# Recognition of a bacterial GNAT family acetyltransferase by a minibinder

The target is a bacterial GNAT family acetyltransferase.

Target sequence: MNANILIRQFDAGNDTPSVTALWRAVLGYGAPHNEPAFVIEKKLEVHDGLFFVAECDGAVVGTVMAGYDGHRGWIYSLAVKSDVRGKGIGLRLVRHAEAALARAGCVKVNLQVVETNKGVVEFYRKAGYAVEPRISMGKLLKNERGQARSY

Starting binder sequence: MKLTKKQLKNIQLGLKFMSEAIERGYEKEAKIYFRSIASQFGSKTKKEALEKLKELSKHPKLTEEEKKYIELALKFFS

This is the structural model for those sequences.
């Protein structure tokens, strides 16, 4: 009954197409600023090894990214294929990212959830995260491709 | 040629996303997907990967659309 789930680091050579497909289906990525190949390349350029996949029977079924900026840890791009949800894969990915952040010296992990996604909020609450009274603010910065990709 | 089921699926997905990137003018992203395809072949050079793609275009499990993706890759990267 238990599927063999392996959580491991992302491998660009083997995982890029599968992760692209997963992110488009689950996270809605595909616009220029979040095109999966662009997101993946930028994450790999950080060289922090904080990009993990869940593999079931040789197939990628989930992802998580993490980041540590020296002040806070961050979790993002958590995705699990819809046909394998309810098997604890999301929590295992989160715990794996938390352990990696803790080894890097992180003592507090933040994340953001679209406010209307009550299911994901409840998932993180059950995982031990608390909603904090903060206003999330963001700004798009130009980059070397900014005119082609800045919206 | 000898490809596992997983390798073939990864190549098919990679061809789709690479072709989309080429058509959108996203050259850097197209190169990223091409390198992922090359990795499935175990190719160490662009020339070797393109040769493997030519051979793959004759594979009975490829759709006509996927063969067109290969033709696009051969044109774009040669």
């Amino acid at each position: 009954m238990n599927a063999n789930i392996l959580i491991r680091q992302f491998d660009a050579g083997n995982d890029t197409p599968s992760v692209t497909a997963l992110w488009r289906a689950v996270l809605g990525y595909g616009a220029p600023h979040n095109e999966p190949a662009f997101v993946i390349e930028k994450k790999l350029e950080v060289h922090d090894g904080l990009f993990f996949v869940a593999e079931c029977d040789g197939a990628v079924v989930g992802t998580v990214m993490a980041g540590y900026d020296g002040h806070r840890g961050w979790i993002y791009s958590l995705a699990v294929k819809s046909d394998v949800r309810g098997k604890g894969i999301g929590l295992r990915l989160v715990r794996h990212a938390e352990a990696a952040l803790a080894r890097a010296g992180c003592v507090k992990v933040n994340l953001q959830v679209v406010e209307t996604n009550k299911g994901v909020v409840e998932f993180y609450r059950k995982a031990g995260y608390a909603v904090e009274p903060r206003i999330s603010m963001g700004k798009l910065l130009k980059n070397e491709r900014g005119q082609a990709r800045s919206y | 040629m000898k490809l596992t089921k997983k390798q073939l699926k990864n190549i098919q997905l990679g061809l789709k996303f690479m072709s989309e990137a080429i058509e959108r003018g996203y050259e850097k992203e197209a190169k990223i997907y091409f390198r992922s395809i090359a990795s499935q072949f175990g190719s160490k050079t662009k020339k070797e990967a393109l040769e493997k793609l030519k051979e793959l275009s004759k594979h009975p499990k490829l759709t006509e659309e996927e063969k067109k993706y290969i033709e696009l890759a051969l044109k774009f990267f040669s």

All structures and effects on binding described here come from computation, not from experiment.

## 1. Q40->L

The edit Q40->L is predicted to stabilize the complex. In the binder's second helix, Q40 hydrogen-bonds to target N14 and the backbone of target G13, whereas leucine simply rests against N14. Exposed hydrogen bonds compete with water, so these may have been worth little. Elsewhere, binder K6 moves away from the like-charged target R8, while binder R24 and Y26 lose contacts with target G30 and P32. This candidate becomes the current lead.

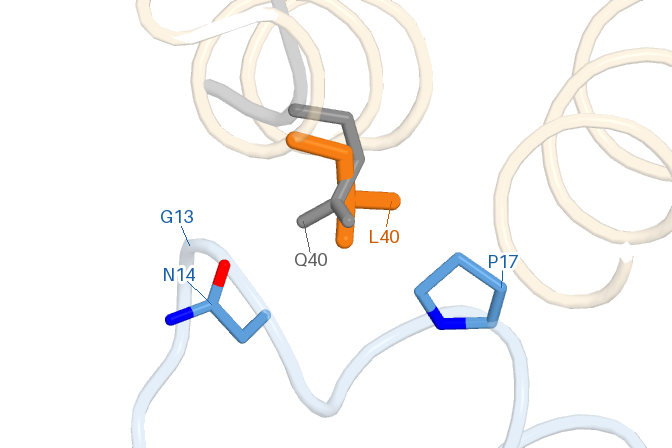
Q40->L beside target G13, N14 and P17, with the old side chain in gray, the new one in orange and target residues in blue. Each close-up shows one of several predicted models, with close polar atoms joined by dashes; the text follows the consensus of the predictions, so the two can differ.

## 2. I32->K

With I32->K, predicted binding is sharply reduced. Isoleucine, in the second helix, lies against target A37 and E41, but the lysine variant cannot be placed reliably on the target. Although lysine might seem a partner for E41, the position probably needs a nonpolar group to cover A37. The lead keeps I32.

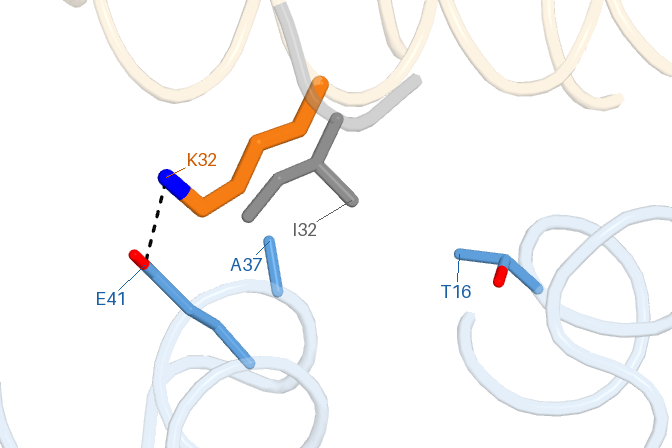
I32->K near target T16, A37 and E41.

## 3. G14->S + I32->M

G14->S + I32->M gives a much poorer predicted binder. Serine, in the first helix, only grazes target P17, as glycine does. Methionine keeps the contact with target A37 but exchanges E41 for I40, and binder L13 loses target A21. Either crowding at position 14 or the loss of a branched shape at position 32 could be responsible. Neither edit is kept.

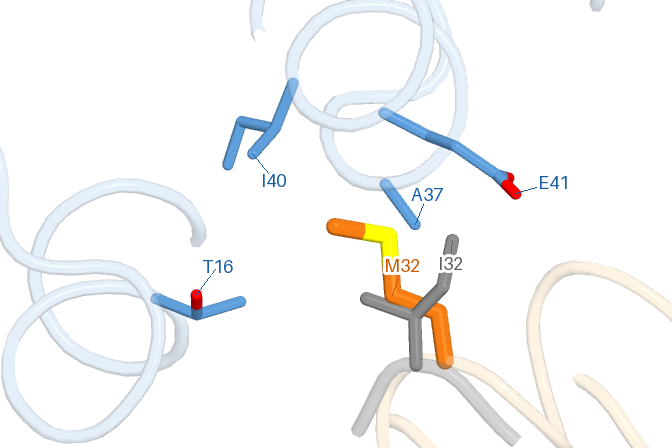
I32->M among target T16, A37, I40 and E41.

## 4. L13->Q + K28->G

The pair L13->Q + K28->G is predicted to destabilize the complex strongly. Leucine in the first helix spans target P17 and A21, while glutamine reaches only P17. Glycine in the second helix gives up the lysine's contact with target E41, along with its unfavorable proximity to target K42. Lost nonpolar coverage and glycine's tendency to loosen a helix are both plausible causes, and the lead stays as it is.

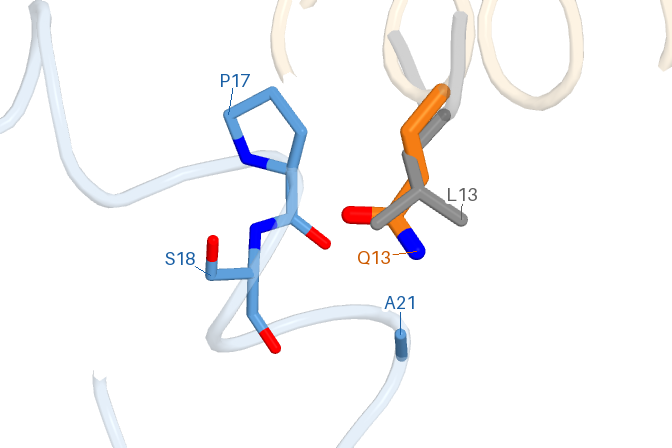
L13->Q facing target P17, S18 and A21.

## 5. R35->E

Predicted binding falls steeply with R35->E. The arginine, in the second helix, makes only marginal contact with target E41. Glutamate has no lasting contact, and binder Y33 loses its hydrogen bond to target E35. Reversing the charge probably turns attraction to E41 into repulsion, which can act without close contact. R35 is retained.

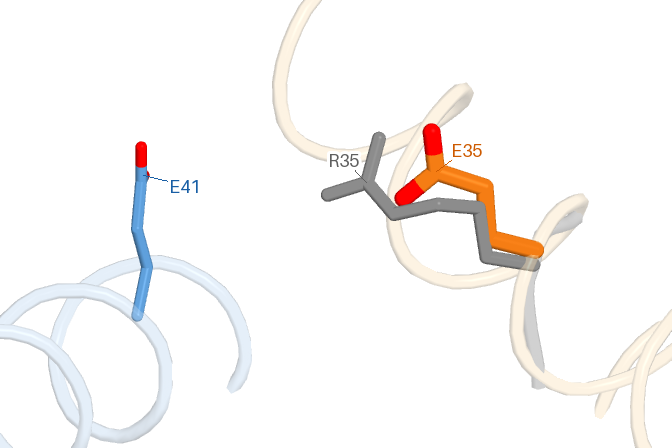
R35->E near target E41.

## 6. N10->T + L40->A

N10->T + L40->A leaves predicted binding essentially unchanged. In the first helix, threonine settles against target P17, where asparagine only skims N14, P17 and S18. Alanine is too short to keep the leucine's contact with target N14. The effects may cancel, or both may be small, but the leucine contact does not appear indispensable. The candidate is not adopted.

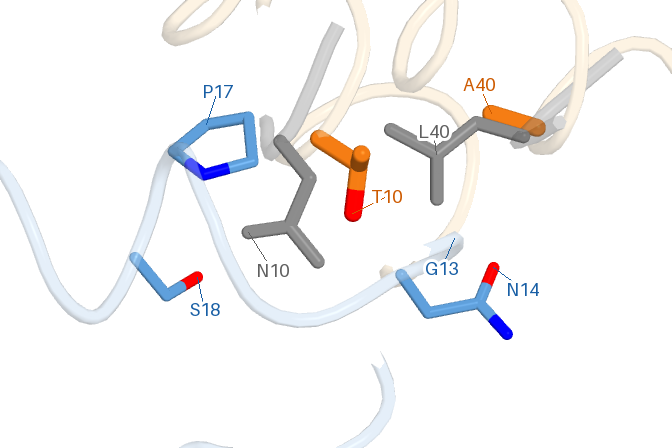
N10->T + L40->A around target G13, N14, P17 and S18.

## 7. K6->Q + Y26->E

K6->Q + Y26->E makes a better predicted binder. In the first helix, K6 forms a salt bridge with target E55 and a hydrogen bond to the backbone of G58. Glutamine gives up both and lies along target G58 and A59. In the binder's loop, tyrosine just brushes target P32 and R149, and glutamate makes no persistent contact.

Meanwhile, binder K28, E29 and I32 all gain contact with target F38, although E29 leaves A37. Better coverage of that aromatic ring may explain the gain, but neither edit can be credited alone. Both pass into the current lead.

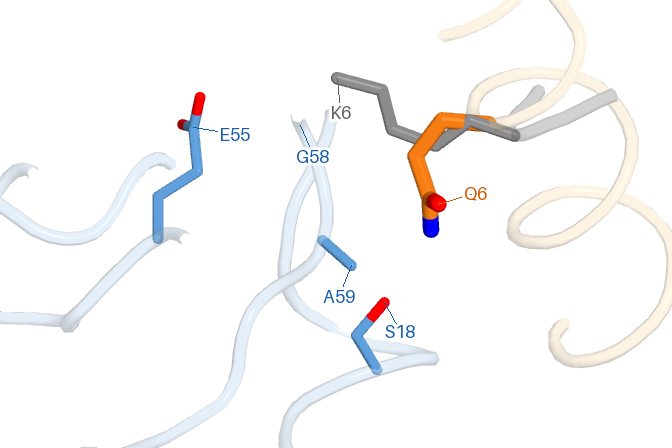
K6->Q near target S18, E55, G58 and A59.

## 8. F17->E

A large loss of predicted binding follows F17->E. The phenylalanine ring, in the first helix, covers target P17, T20, A21 and R24. Glutamate keeps T20 and forms a salt bridge with R24, but leaves P17 and A21 and sits near the like-charged target E35. Binder E20 also loses its own bridge to R24. The new ion pair seems a poor exchange for a broad nonpolar contact, and F17 stays.

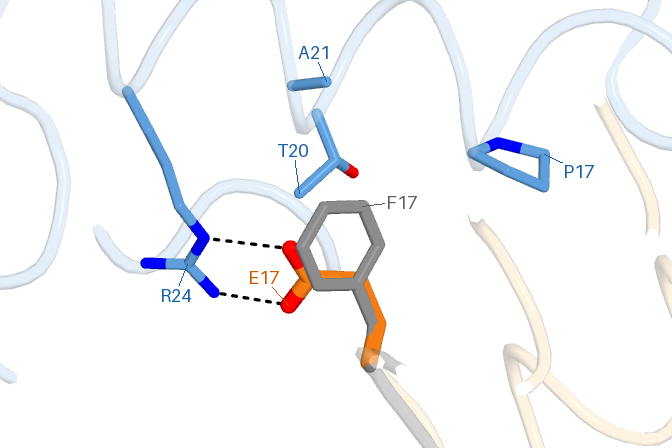
F17->E against target P17, T20, A21 and R24.

## 9. L13->A + E20->Q

For L13->A + E20->Q, the predicted complex is much less stable. Alanine hardly reaches target P17 and loses A21. Farther along the first helix, glutamine reduces the salt bridge with target R24 to a hydrogen bond. Either weakening could matter, and a new bridge from binder E29 to that arginine does not compensate. Both edits are dropped.

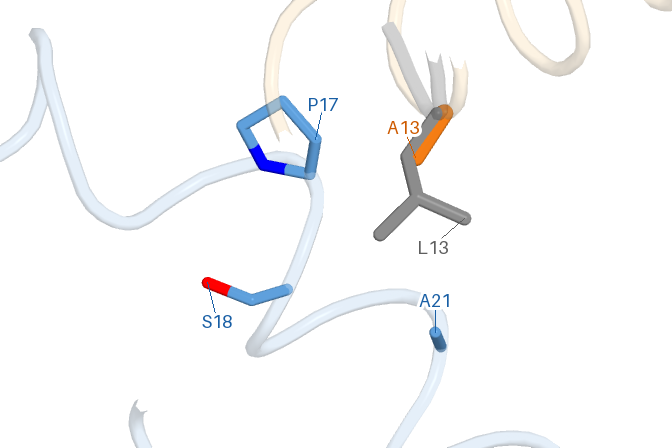
L13->A opposite target P17, S18 and A21.

## 10. L13->W

L13->W has little effect on predicted binding. Tryptophan preserves the contacts with target P17 and A21 and adds S18, while the hydrogen bond to the target G13 backbone passes from binder S36 to S39. The site appears to have room for a large nonpolar group without rewarding the extra bulk. The current lead keeps leucine.

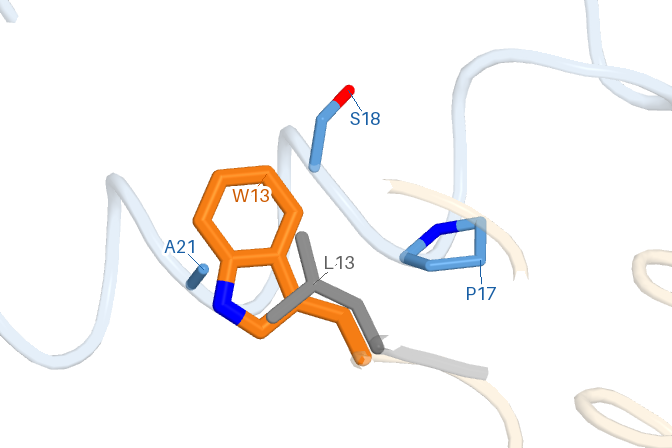
L13->W over target P17, S18 and A21.

## 11. F17->N

The F17->N candidate is a far poorer predicted binder. No dependable bound arrangement emerges, so the asparagine's contacts are unknown. A short polar amide is probably unable to replace the ring across target P17, T20, A21 and R24. The edit is discarded.

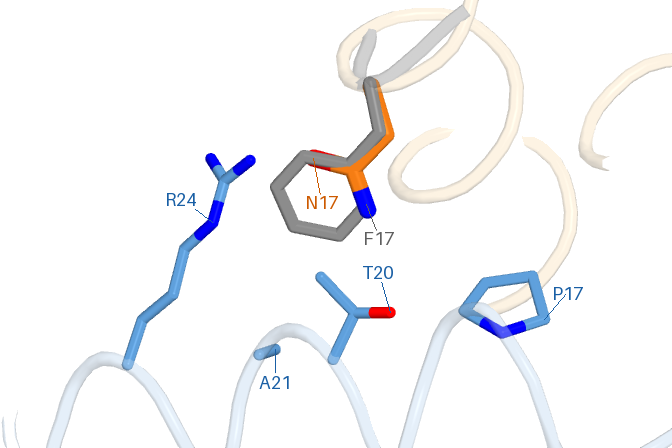
F17->N laid onto the earlier design's pose, with target P17, T20, A21 and R24.

## 12. F17->T + S39->N

Together, F17->T + S39->N are predicted to destabilize the complex severely. The binding geometry becomes uncertain. Threonine is much smaller than the ring it replaces, and asparagine adds bulk where S39, in the second helix, meets target G13. The earlier single edits make position 17 a likely cause, though position 39 may contribute. Neither edit is carried forward.

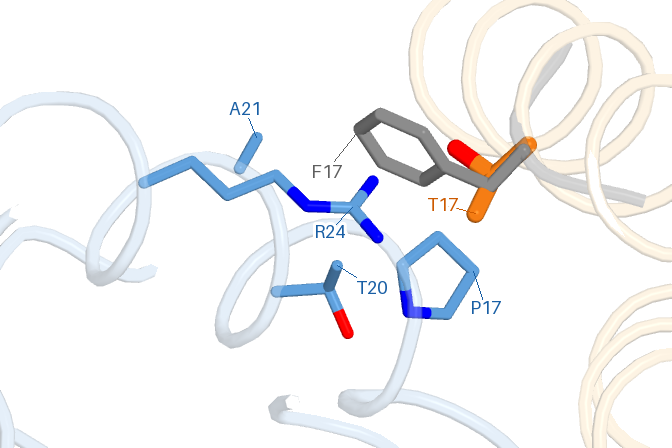
F17->T beside target P17, T20, A21 and R24.

## 13. L13->I + E20->K

Predicted binding is greatly reduced by L13->I + E20->K. Isoleucine touches target P17 but not A21, and binder F17 slips off P17. Lysine loses the salt bridge to target R24 and brings a like charge to its neighborhood. Both altered shape and repulsion may be at work. The lead retains L13 and E20.

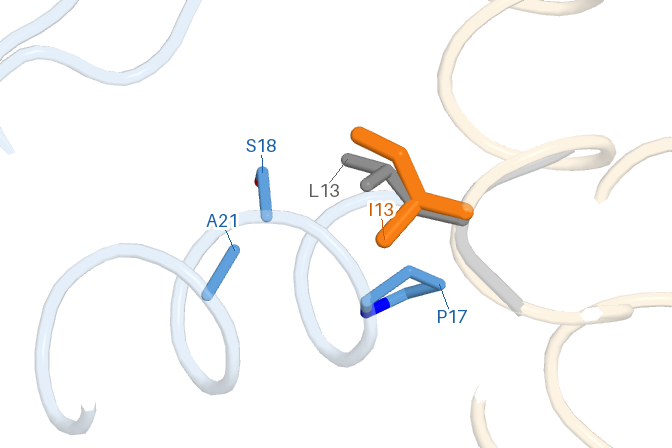
L13->I next to target P17, S18 and A21.

## 14. F17->I + E29->N

F17->I + E29->N also yields a much poorer predicted binder. Isoleucine holds target P17 and T20 but falls short of A21 and R24. In the second helix, asparagine removes a like-charge encounter with target E35 but loses F38, as do binder K28 and I32. Binder Y33 loses its hydrogen bond to target T20. The combined erosion of both contact patches probably outweighs any electrostatic relief, and the pair is set aside.

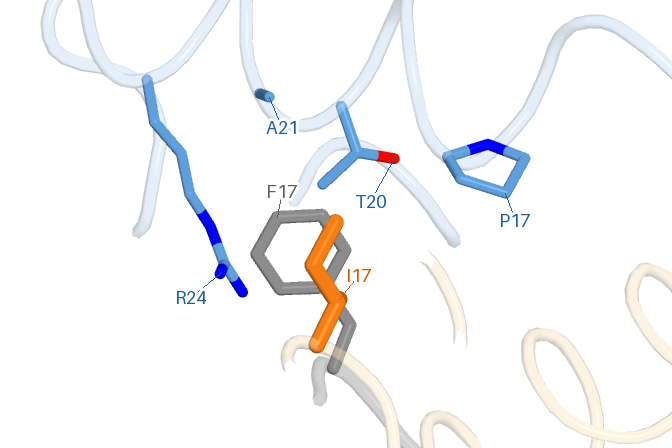
F17->I with target P17, T20, A21 and R24.

## 15. G14->V

G14->V is predicted to destabilize the complex substantially. Valine makes fuller contact with target P17 than glycine does, yet binder S36 loses P17, and binder Y33 loses both its contact and its hydrogen bond with target T20. The side chain may act as a wedge that displaces the second helix. Glycine stays.

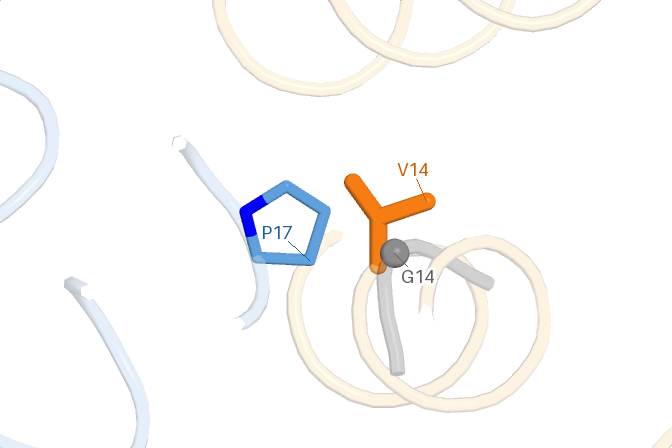
G14->V at target P17.

## 16. N10->D + F17->M

With N10->D + F17->M, predicted binding drops markedly. The model finds no trustworthy placement for this binder. In the current lead, N10 hydrogen-bonds to the backbone of target N14, and aspartate lacks the amide that can donate such a bond. Methionine is nonpolar but lacks the flat, rigid face of phenylalanine. Their shares of the loss cannot be separated, and neither is kept.

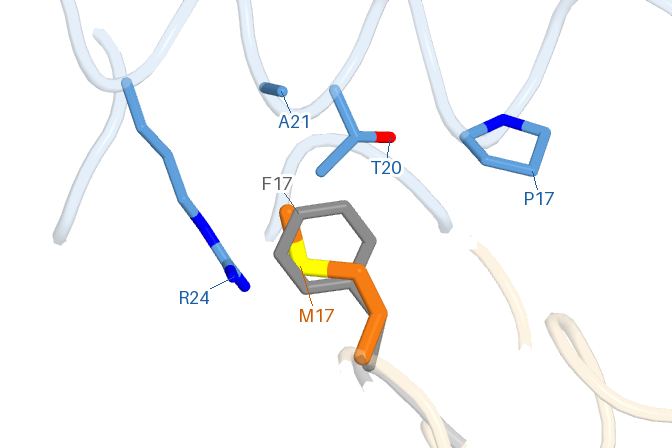
F17->M near target P17, T20, A21 and R24.

## 17. G14->D + E29->L

The candidate carrying G14->D + E29->L is a far weaker predicted binder. Its position on the target is unresolved. Leucine might be expected to suit target F38 and relieve repulsion from target E35, but aspartate puts bulk and charge close to target P17, where valine alone was already costly. The result therefore says little about leucine itself. The current lead stands.

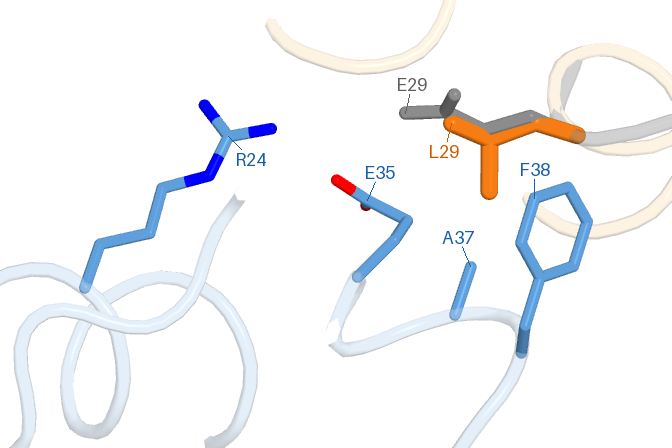
E29->L laid onto the earlier design's pose, with target R24, E35, A37 and F38.

## 18. S36->L

S36->L is predicted to destabilize the complex greatly. The serine, in the second helix, hydrogen-bonds to the backbone of target G13 and nestles against P17. With leucine, no convincing complex is modelled. Leucine cannot make that bond and is probably too large for so close an approach, so serine is retained.

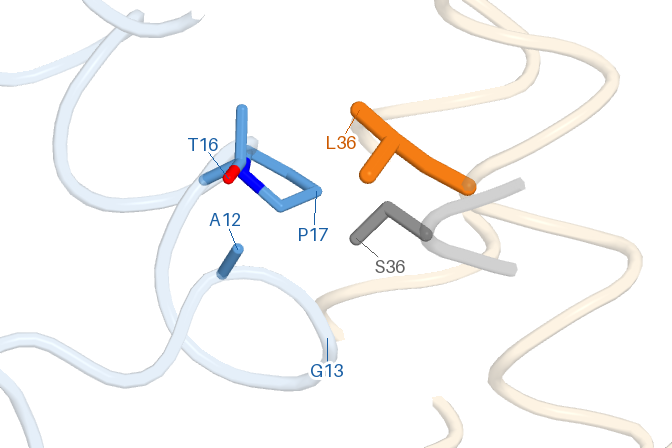
S36->L among target A12, G13, T16 and P17.

## The final design

The best design is candidate 7, which carries K6->Q + Y26->E + Q40->L. It is a much better predicted binder than the starting design, and its interface is modelled with confidence.

Final binder sequence: MKLTKQQLKNIQLGLKFMSEAIERGEEKEAKIYFRSIASLFGSKTKKEALEKLKELSKHPKLTEEEKKYIELALKFFS

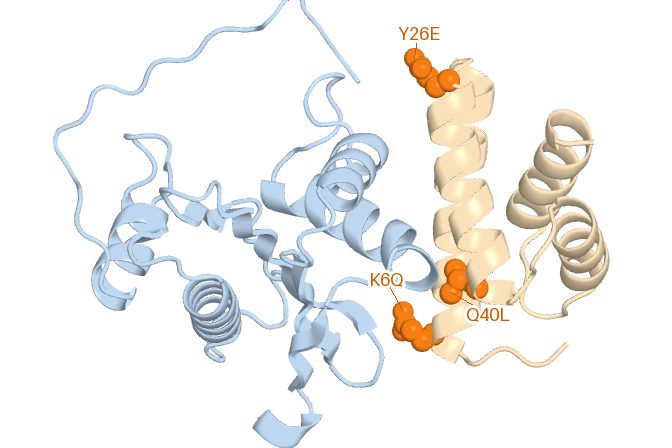
The final complex, with the target in pale blue, the binder in pale orange and the side chains that differ from the start as orange spheres.

## What this target wants from a binder

The predictions favor nonpolar coverage of the target helix bearing P17, T20 and A21. Binder F17 is central, and every candidate that replaces it fares much worse. Position 13 appears to need a side chain that reaches both P17 and A21, as leucine and tryptophan do. Binder I32 covers a second patch at target A37, F38 and E41, with K28 and E29 also meeting F38.

Around these contacts, the models favor complementary polar groups: binder E20 opposite target R24, and binder R35, which forms a salt bridge with target E41 in the final model. Binder Y33, never edited, hydrogen-bonds to target T20 and E35. Where the binder comes closest to target G13 and P17, small residues are preferred, with glycine at 14 and serine at 36.

The periphery seems more forgiving. It accepts Q6 with E26, and either L40 or the combination of T10 and A40. The predictions argue against burying charge at binder positions 17 or 32, placing an acid at 35, and adding bulk at 14 or 36.